# A minibinder for a mycobacterial TetR/AcrR regulator

The binder covers a largely helical surface on the C-terminal ligand-binding domain of a TetR/AcrR family transcriptional regulator from Mycobacteriaceae. This surface mixes aromatic and aliphatic side chains with a few charged ones, and the 69-residue binder meets it with its first and fourth helices. All structures and binding effects described here come from a predictive model, not from experiments.

Target sequence: MVLYAAVGELAAKNVGAFNLDGVAARAGVDVLTIKQLWANAPELFTAALLAFAKKYMPIPDTGTLRGDMLQFAKSYALCFNSPIGRRLLDTLIVKPEDWDVAGSREHFLAGRREALTGMVRRGIERGECSEDTDPVLLIDMLCSCLGTPLLFYDLPVTDEHCEYVVDLMLNGVRRR

Starting binder: SKERRDAAQENLFRLGMEEDEMPPAEAQAELEALIDENLPPAKDIYKEVMAKSGDVLAAIFPLMRYLQQ

Structure prediction before any mutation:
């Protein structure tokens, strides 16, 4: 209840306007109830984004790098092709100057990025790509290629786009 | 309509985030109501997934996919 209300507040407003009172109003609860579980806006922000990512963009472990990257790409598309997911993406890409949760945004994004490298590191260990593959760069490229239709062209990310991007990237890093 | 499809997607996201906070039967009833009101053609998708898994969250993904087509 509260965590979805926090996601809704982020999607409806900008990150700089995120605060406990706004979430309490959206959830229909007393703000003191929220403060018993999350001391401040940065804590609630982090909890809400982690809960959302766990439900809708879990990190795959399918047994192959291709399976992992493709399953993640399709989850990314499903999430951000939706109206609320798209608004959330639009909100999260804006870097605010003076905002209480700015540090938490950066920490969440960096933590997600690092956690996603697990897919690539497992692929390297299994011999599915070259040992000199840069896991962080590969994740950055994947997310950028998936985000471009949404952010620049207002187009959905299709299954065909996901498959093409994943296969193109894997052809670039496979062992020779 | 676009407005109806957008509202259905938002309700599916809400339900997916909240399904752990309610009894499984209540989550399932809420999903069925969403389908009956907003997604009658997708009822077969829902039935197939629920027969295999019984998992509301697992059903949400293909329903979202249907709405995005």

In the starting complex, helix 1 of the binder lays F13 and M17 against a patch that includes target Y4, F52 and Y56, while helix 4 covers target L78. Salt bridges join binder E10 to target R87, binder E19 and D20 to target K55, and binder R65 to target D159. Each variant is made from the running best, initially the starting binder, and compared with it.

## Q9K

This variant is much less likely to bind, by the model. Q9, in helix 1, rests against target S82 and P83, but with lysine there the binder has no reliable placement on the target. A positive charge may be unwelcome here, a short way along the target chain from R87, though there are no new contacts to confirm this.

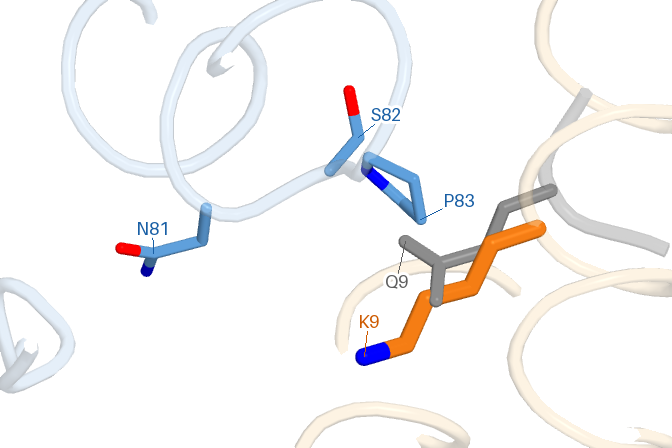
Q9K beside target N81, S82 and P83, with the old side chain in gray, the new one in orange and the target's residues in blue. In every panel, a dashed line is a polar contact in that particular model; the text goes by what most predictions agree on, which may be fewer bonds.

## R14D

R14D is predicted to be severely damaging. The long arginine side chain in helix 1 lies against target Y4, and the aspartate variant yields no trustworthy complex. Aspartate is probably too short to cover the ring, and it adds negative charge to an already acidic stretch of the binder.

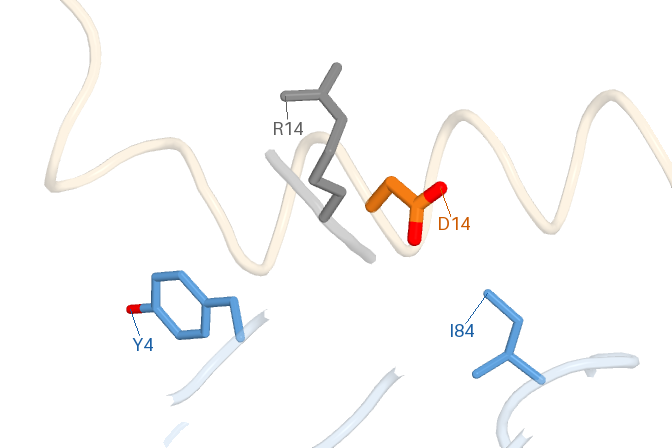
R14D with target Y4 and I84.

## F61Y

Tyrosine at position 61 is predicted to be tolerated, with no real gain or loss. In helix 4, F61 touches target Y56 and L78, whereas Y61 keeps only L78. The position seems able to absorb a hydroxyl and a shift in ring contacts. The starting binder remains the running best.

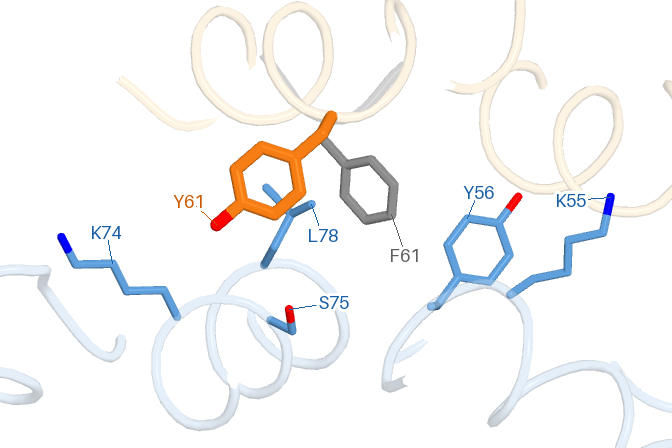
F61Y among target K55, Y56, K74, S75 and L78.

## D6V

The D6V variant is expected to bind about as well as the running best, and is not kept. Both aspartate and valine sit against target P83, suggesting that this early position in helix 1 has no need of its charge. Elsewhere, a hydrogen bond to the backbone of target M1 passes from binder E21 to E18.

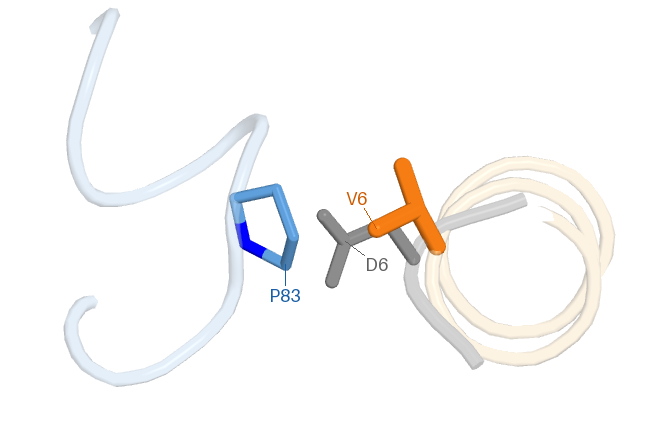
D6V next to target P83.

## M17T

M17T is expected to give a weaker binder. Methionine reaches from helix 1 to target L3, Y4, A51, F52, K55 and Y56. Threonine retains only Y4 from that packing, although it hydrogen bonds to K55 and Y56. Binder F13 shifts toward target Y4 and V7, and binder M64 loses target L78. The likely lesson is that polar bonds from a short side chain cannot replace a long, flexible one filling this mostly nonpolar patch.

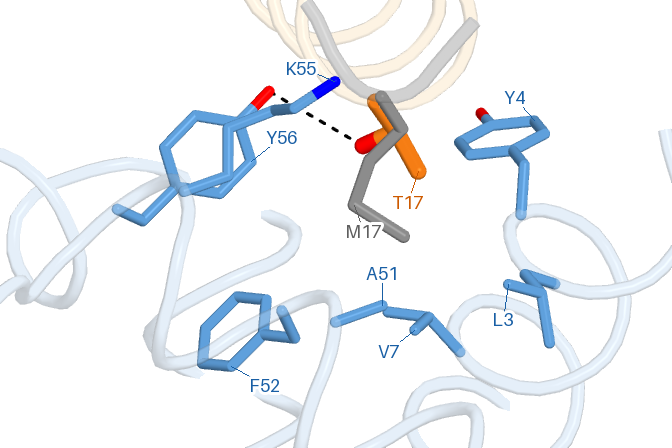
M17T among target L3, Y4, V7, A51, F52, K55 and Y56.

## G16P

With proline at position 16, the design is far less likely to bind, by the model. G16, in helix 1, makes backbone hydrogen bonds to target K55 and Y56, and the proline variant cannot be placed with any certainty. Proline adds bulk, lacks an amide hydrogen and tends to kink helices, any of which could spoil so close an approach.

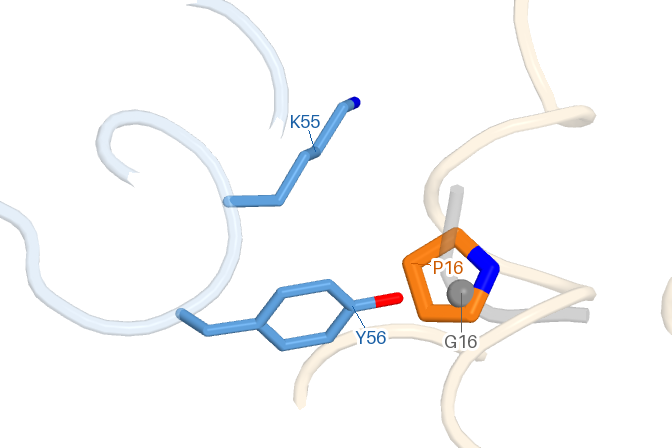
G16P beside target K55 and Y56.

## D6L, R14F and M17V

Together these helix 1 edits are predicted to be highly damaging. The original residues touch target P83, Y4 and the patch around F52, respectively, and no dependable complex emerges once they are replaced. M17V is a plausible cause, since valine is short and branched like the threonine tried earlier. However, R14 has also proved sensitive, and the effects cannot be separated.

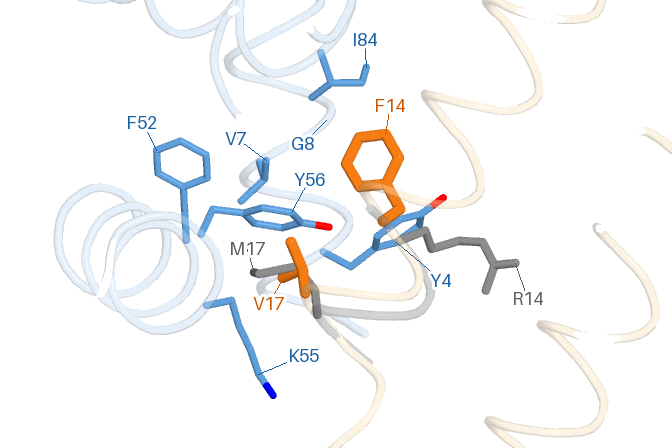
M17V and R14F with target Y4, V7, F52, K55, Y56 and I84.

## Q9M, L34F and R65K

This combination is expected to be a stronger binder, and it becomes the running best. M9 keeps the contact with target S82 but lets go of P83. Position 34, in helix 2, has no lasting contact with the target as either leucine or phenylalanine. In helix 4, K65 preserves the salt bridge to target D159.

Elsewhere, binder E18 gains target Y4 and a hydrogen bond to the M1 backbone, and binder M64 reaches target Y56, while binder Q68 leaves target N81. No single edit can take the credit. Still, the contrast with Q9K suggests that position 9 accepts a long side chain more readily when it is uncharged.

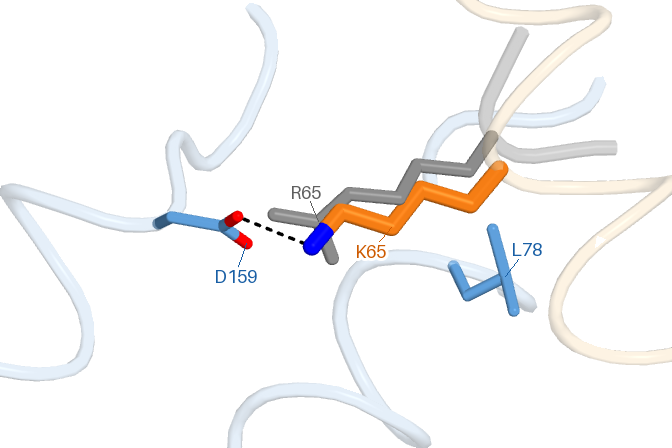
R65K with target L78 and D159.

## P23S

By the model, P23S leaves the likelihood of binding about where it was. The residue lies in a binder loop, and neither proline nor serine engages the target consistently. The extra backbone freedom of serine appears to matter little, and the edit is not carried forward.

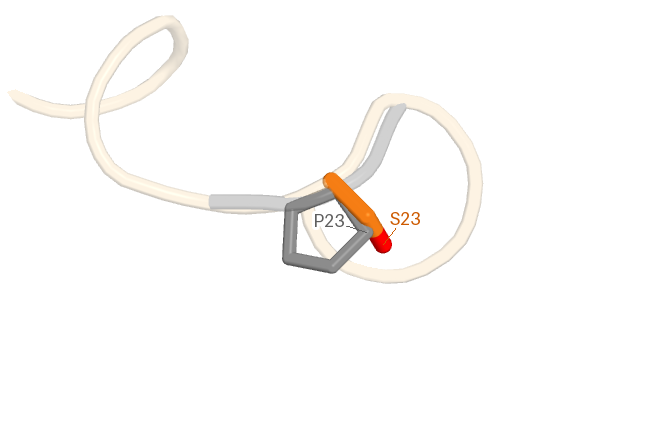
P23S, with no target residue near enough to be drawn.

## M64K

A far weaker binder is expected from M64K. In the running best, this helix 4 methionine lies against target Y56 and L78, but with lysine the model settles on no credible binding arrangement. The two side chains are similar in length, so the probable problem is a charge placed against nonpolar surface with nothing to pair with.

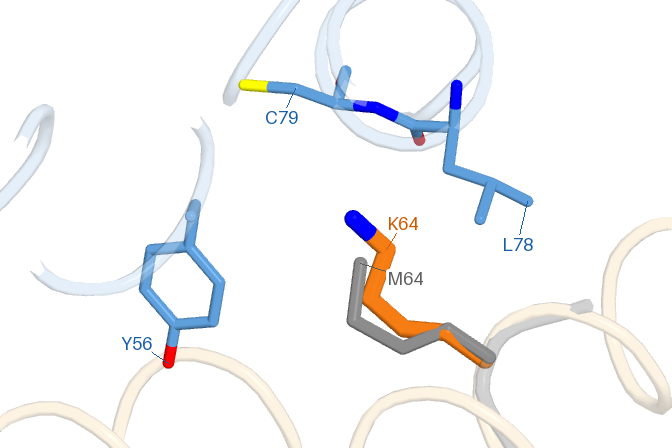
M64K near target Y56, L78 and C79.

## L57W

Tryptophan at position 57 is predicted to be damaging. L57, in helix 4, sits against target K55, which the larger ring only grazes. Binder M17 gains target V7, but binder G16 loses its backbone hydrogen bond to K55, and binder E18 loses Y4 and its bond to the M1 backbone. The added bulk seems to disturb the seating of helix 1 without providing useful contact of its own.

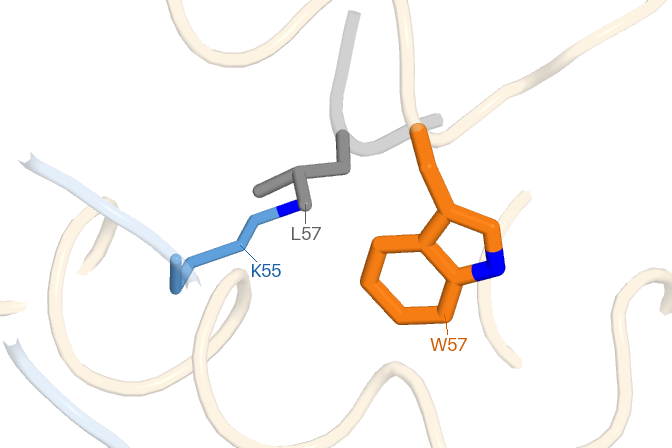
L57W beside target K55.

## M64I

M64I is predicted to be advantageous and is carried into the running best. Isoleucine keeps target L78 and gives up Y56, while binder M9 picks up target P83. The contacts alone do not clearly explain the gain. A compact, less flexible hydrophobic side chain may fit L78 better, and the need for nonpolar character here would agree with the lysine result.

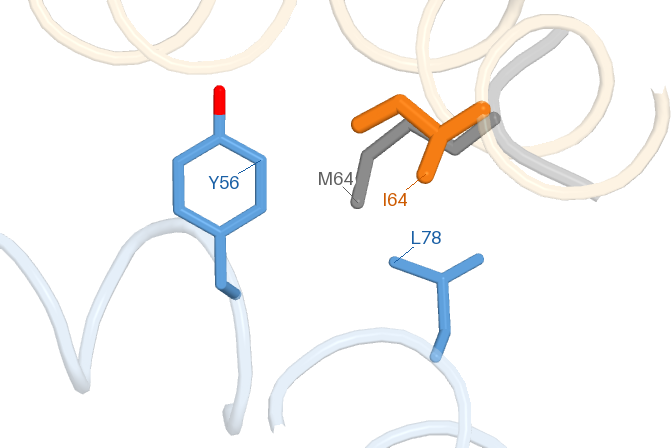
M64I with target Y56 and L78.

## P23S alongside I64

On the updated running best, P23S is again predicted to be tolerated, with no clear benefit. The loop residue stays out of steady reach of the target before and after the edit, so the result matches the earlier one. Proline is retained.

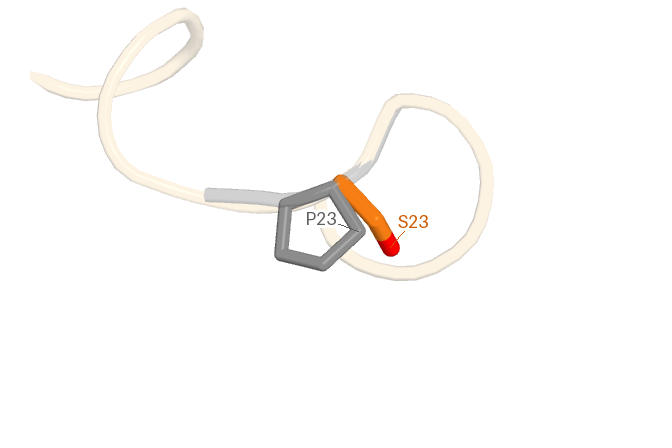
P23S in the I64 background, with no target residue within drawing range.

## F61L

The F61L variant is more likely to bind, by the model, and takes over as the running best. In the design it replaces, F61 touches only target Y56, whereas leucine spans Y56 and L78. Binder K65 also settles against L78 and binder Q68 regains target N81, although binder G16 loses its backbone hydrogen bond to Y56. Since tyrosine made little difference here, a smaller aliphatic side chain may let helix 4 sit more snugly than either ring does.

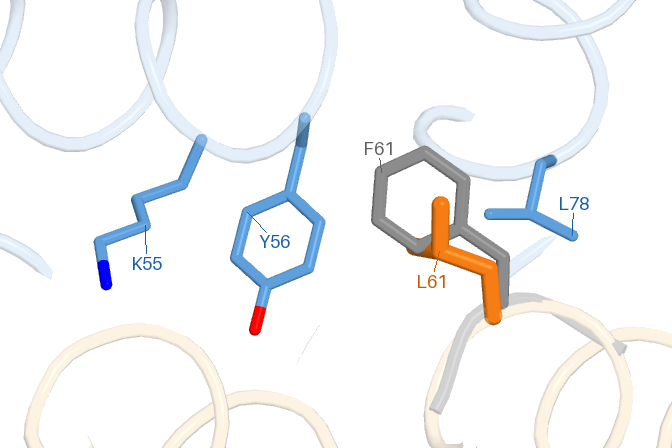
F61L among target K55, Y56 and L78.

## E10F

E10F is expected to weaken binding. Phenylalanine keeps the glutamate's backbone hydrogen bond to target Y4 and its contact with I84, but cannot form the salt bridge to R87. Further along helix 1, M17 trades target V7 for K55, and E18 loses its packing with target M1 and Y4. The missing charge pair is a likely cause, though the size of the ring could contribute.

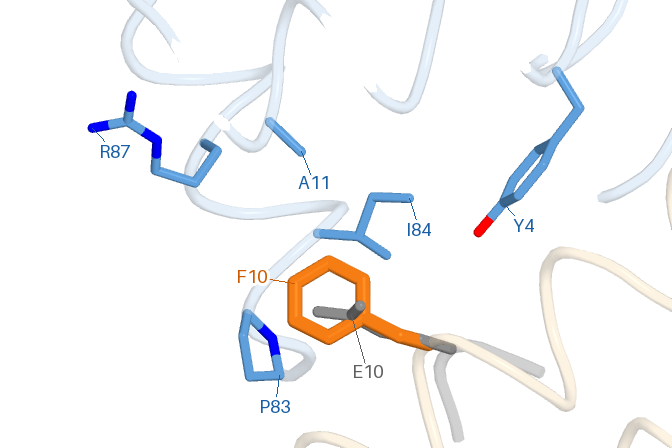
E10F with target Y4, P83, I84 and R87.

## V49L

With V49L, the design is less likely to bind, by the model. Position 49 is in helix 3 and has no persistent target contact with either side chain. At the interface, binder F13 gains target L78 while binder K65 loses it. These changes do not readily account for the result, and the larger leucine may act indirectly by altering how the binder's helices fit together.

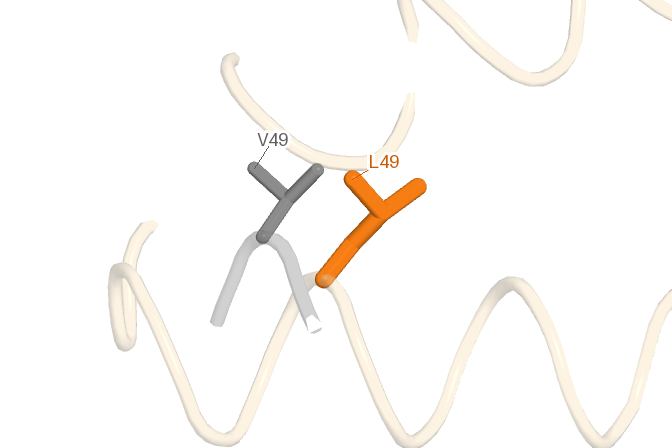
V49L, with no target residue close enough to show.

## E10L

Leucine at position 10 is predicted to be damaging. It preserves the backbone hydrogen bond to target Y4 and the contact with I84, but the salt bridge to R87 disappears. Binder E18 also loses target Y4, and binder L57 loses target K55. An aliphatic and an aromatic replacement both fare worse, which points to the glutamate's charge as the feature that matters.

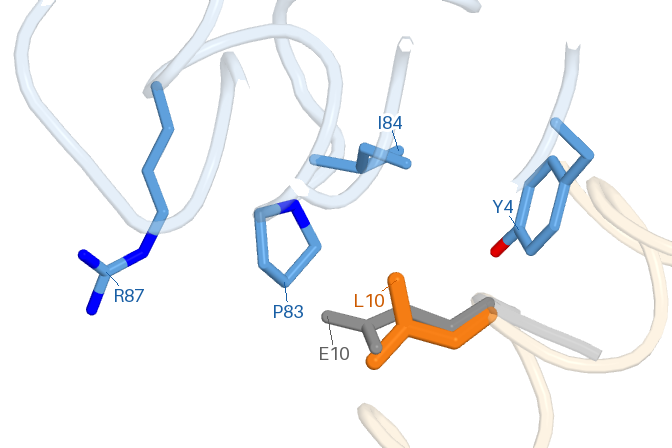
E10L beside target Y4, P83, I84 and R87.

## The overall best design

The best design is the F61L variant, which carries Q9M, L34F, F61L, M64I and R65K. It is expected to be a much stronger binder than the starting design, and the model is confident in its interface.

Final binder: SKERRDAAMENLFRLGMEEDEMPPAEAQAELEAFIDENLPPAKDIYKEVMAKSGDVLAAILPLIKYLQQ

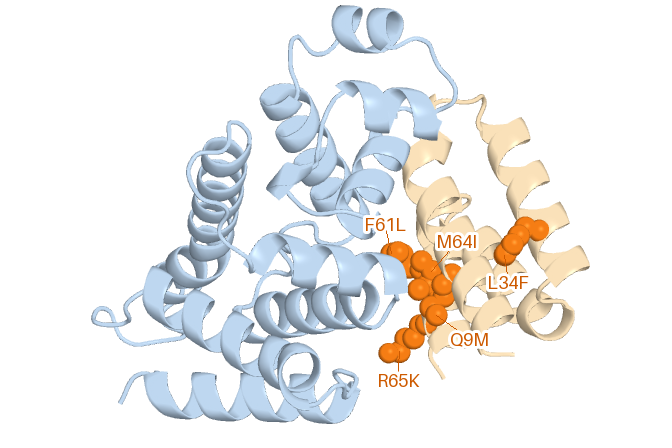
The final complex, with the target in pale blue, the binder in pale orange and the side chains that differ from the start as orange spheres.

## What this target wants from a binder

In helix 1, the predictions favor a long hydrophobic side chain at binder position 17, reaching target L3, Y4, V7, A51 and F52. They also favor keeping glycine at 16, close to target K55, arginine at 14 against Y4, and glutamate at 10 to pair with R87. Uncharged methionine suits position 9, beside S82 and P83, although it was only tested with other edits. Binder F13 makes broad contact with target F52, Y56, C79, S82 and I84, and binder E19 and D20 pair with target K55, but none of these was varied.

In helix 4, the predictions favor medium-sized aliphatic side chains: leucine at 57 against target K55, leucine at 61 across Y56 and L78, and isoleucine at 64 on L78. Either arginine or lysine at 65 can pair with target D159. Positions 6 and 23 appear to offer some freedom.

The predictions argue against lysine at 9 or 64, aspartate at 14, proline at 16, a short branched residue at 17, tryptophan at 57 and hydrophobic replacements for E10. They also caution against enlarging V49, even though it lies outside the interface.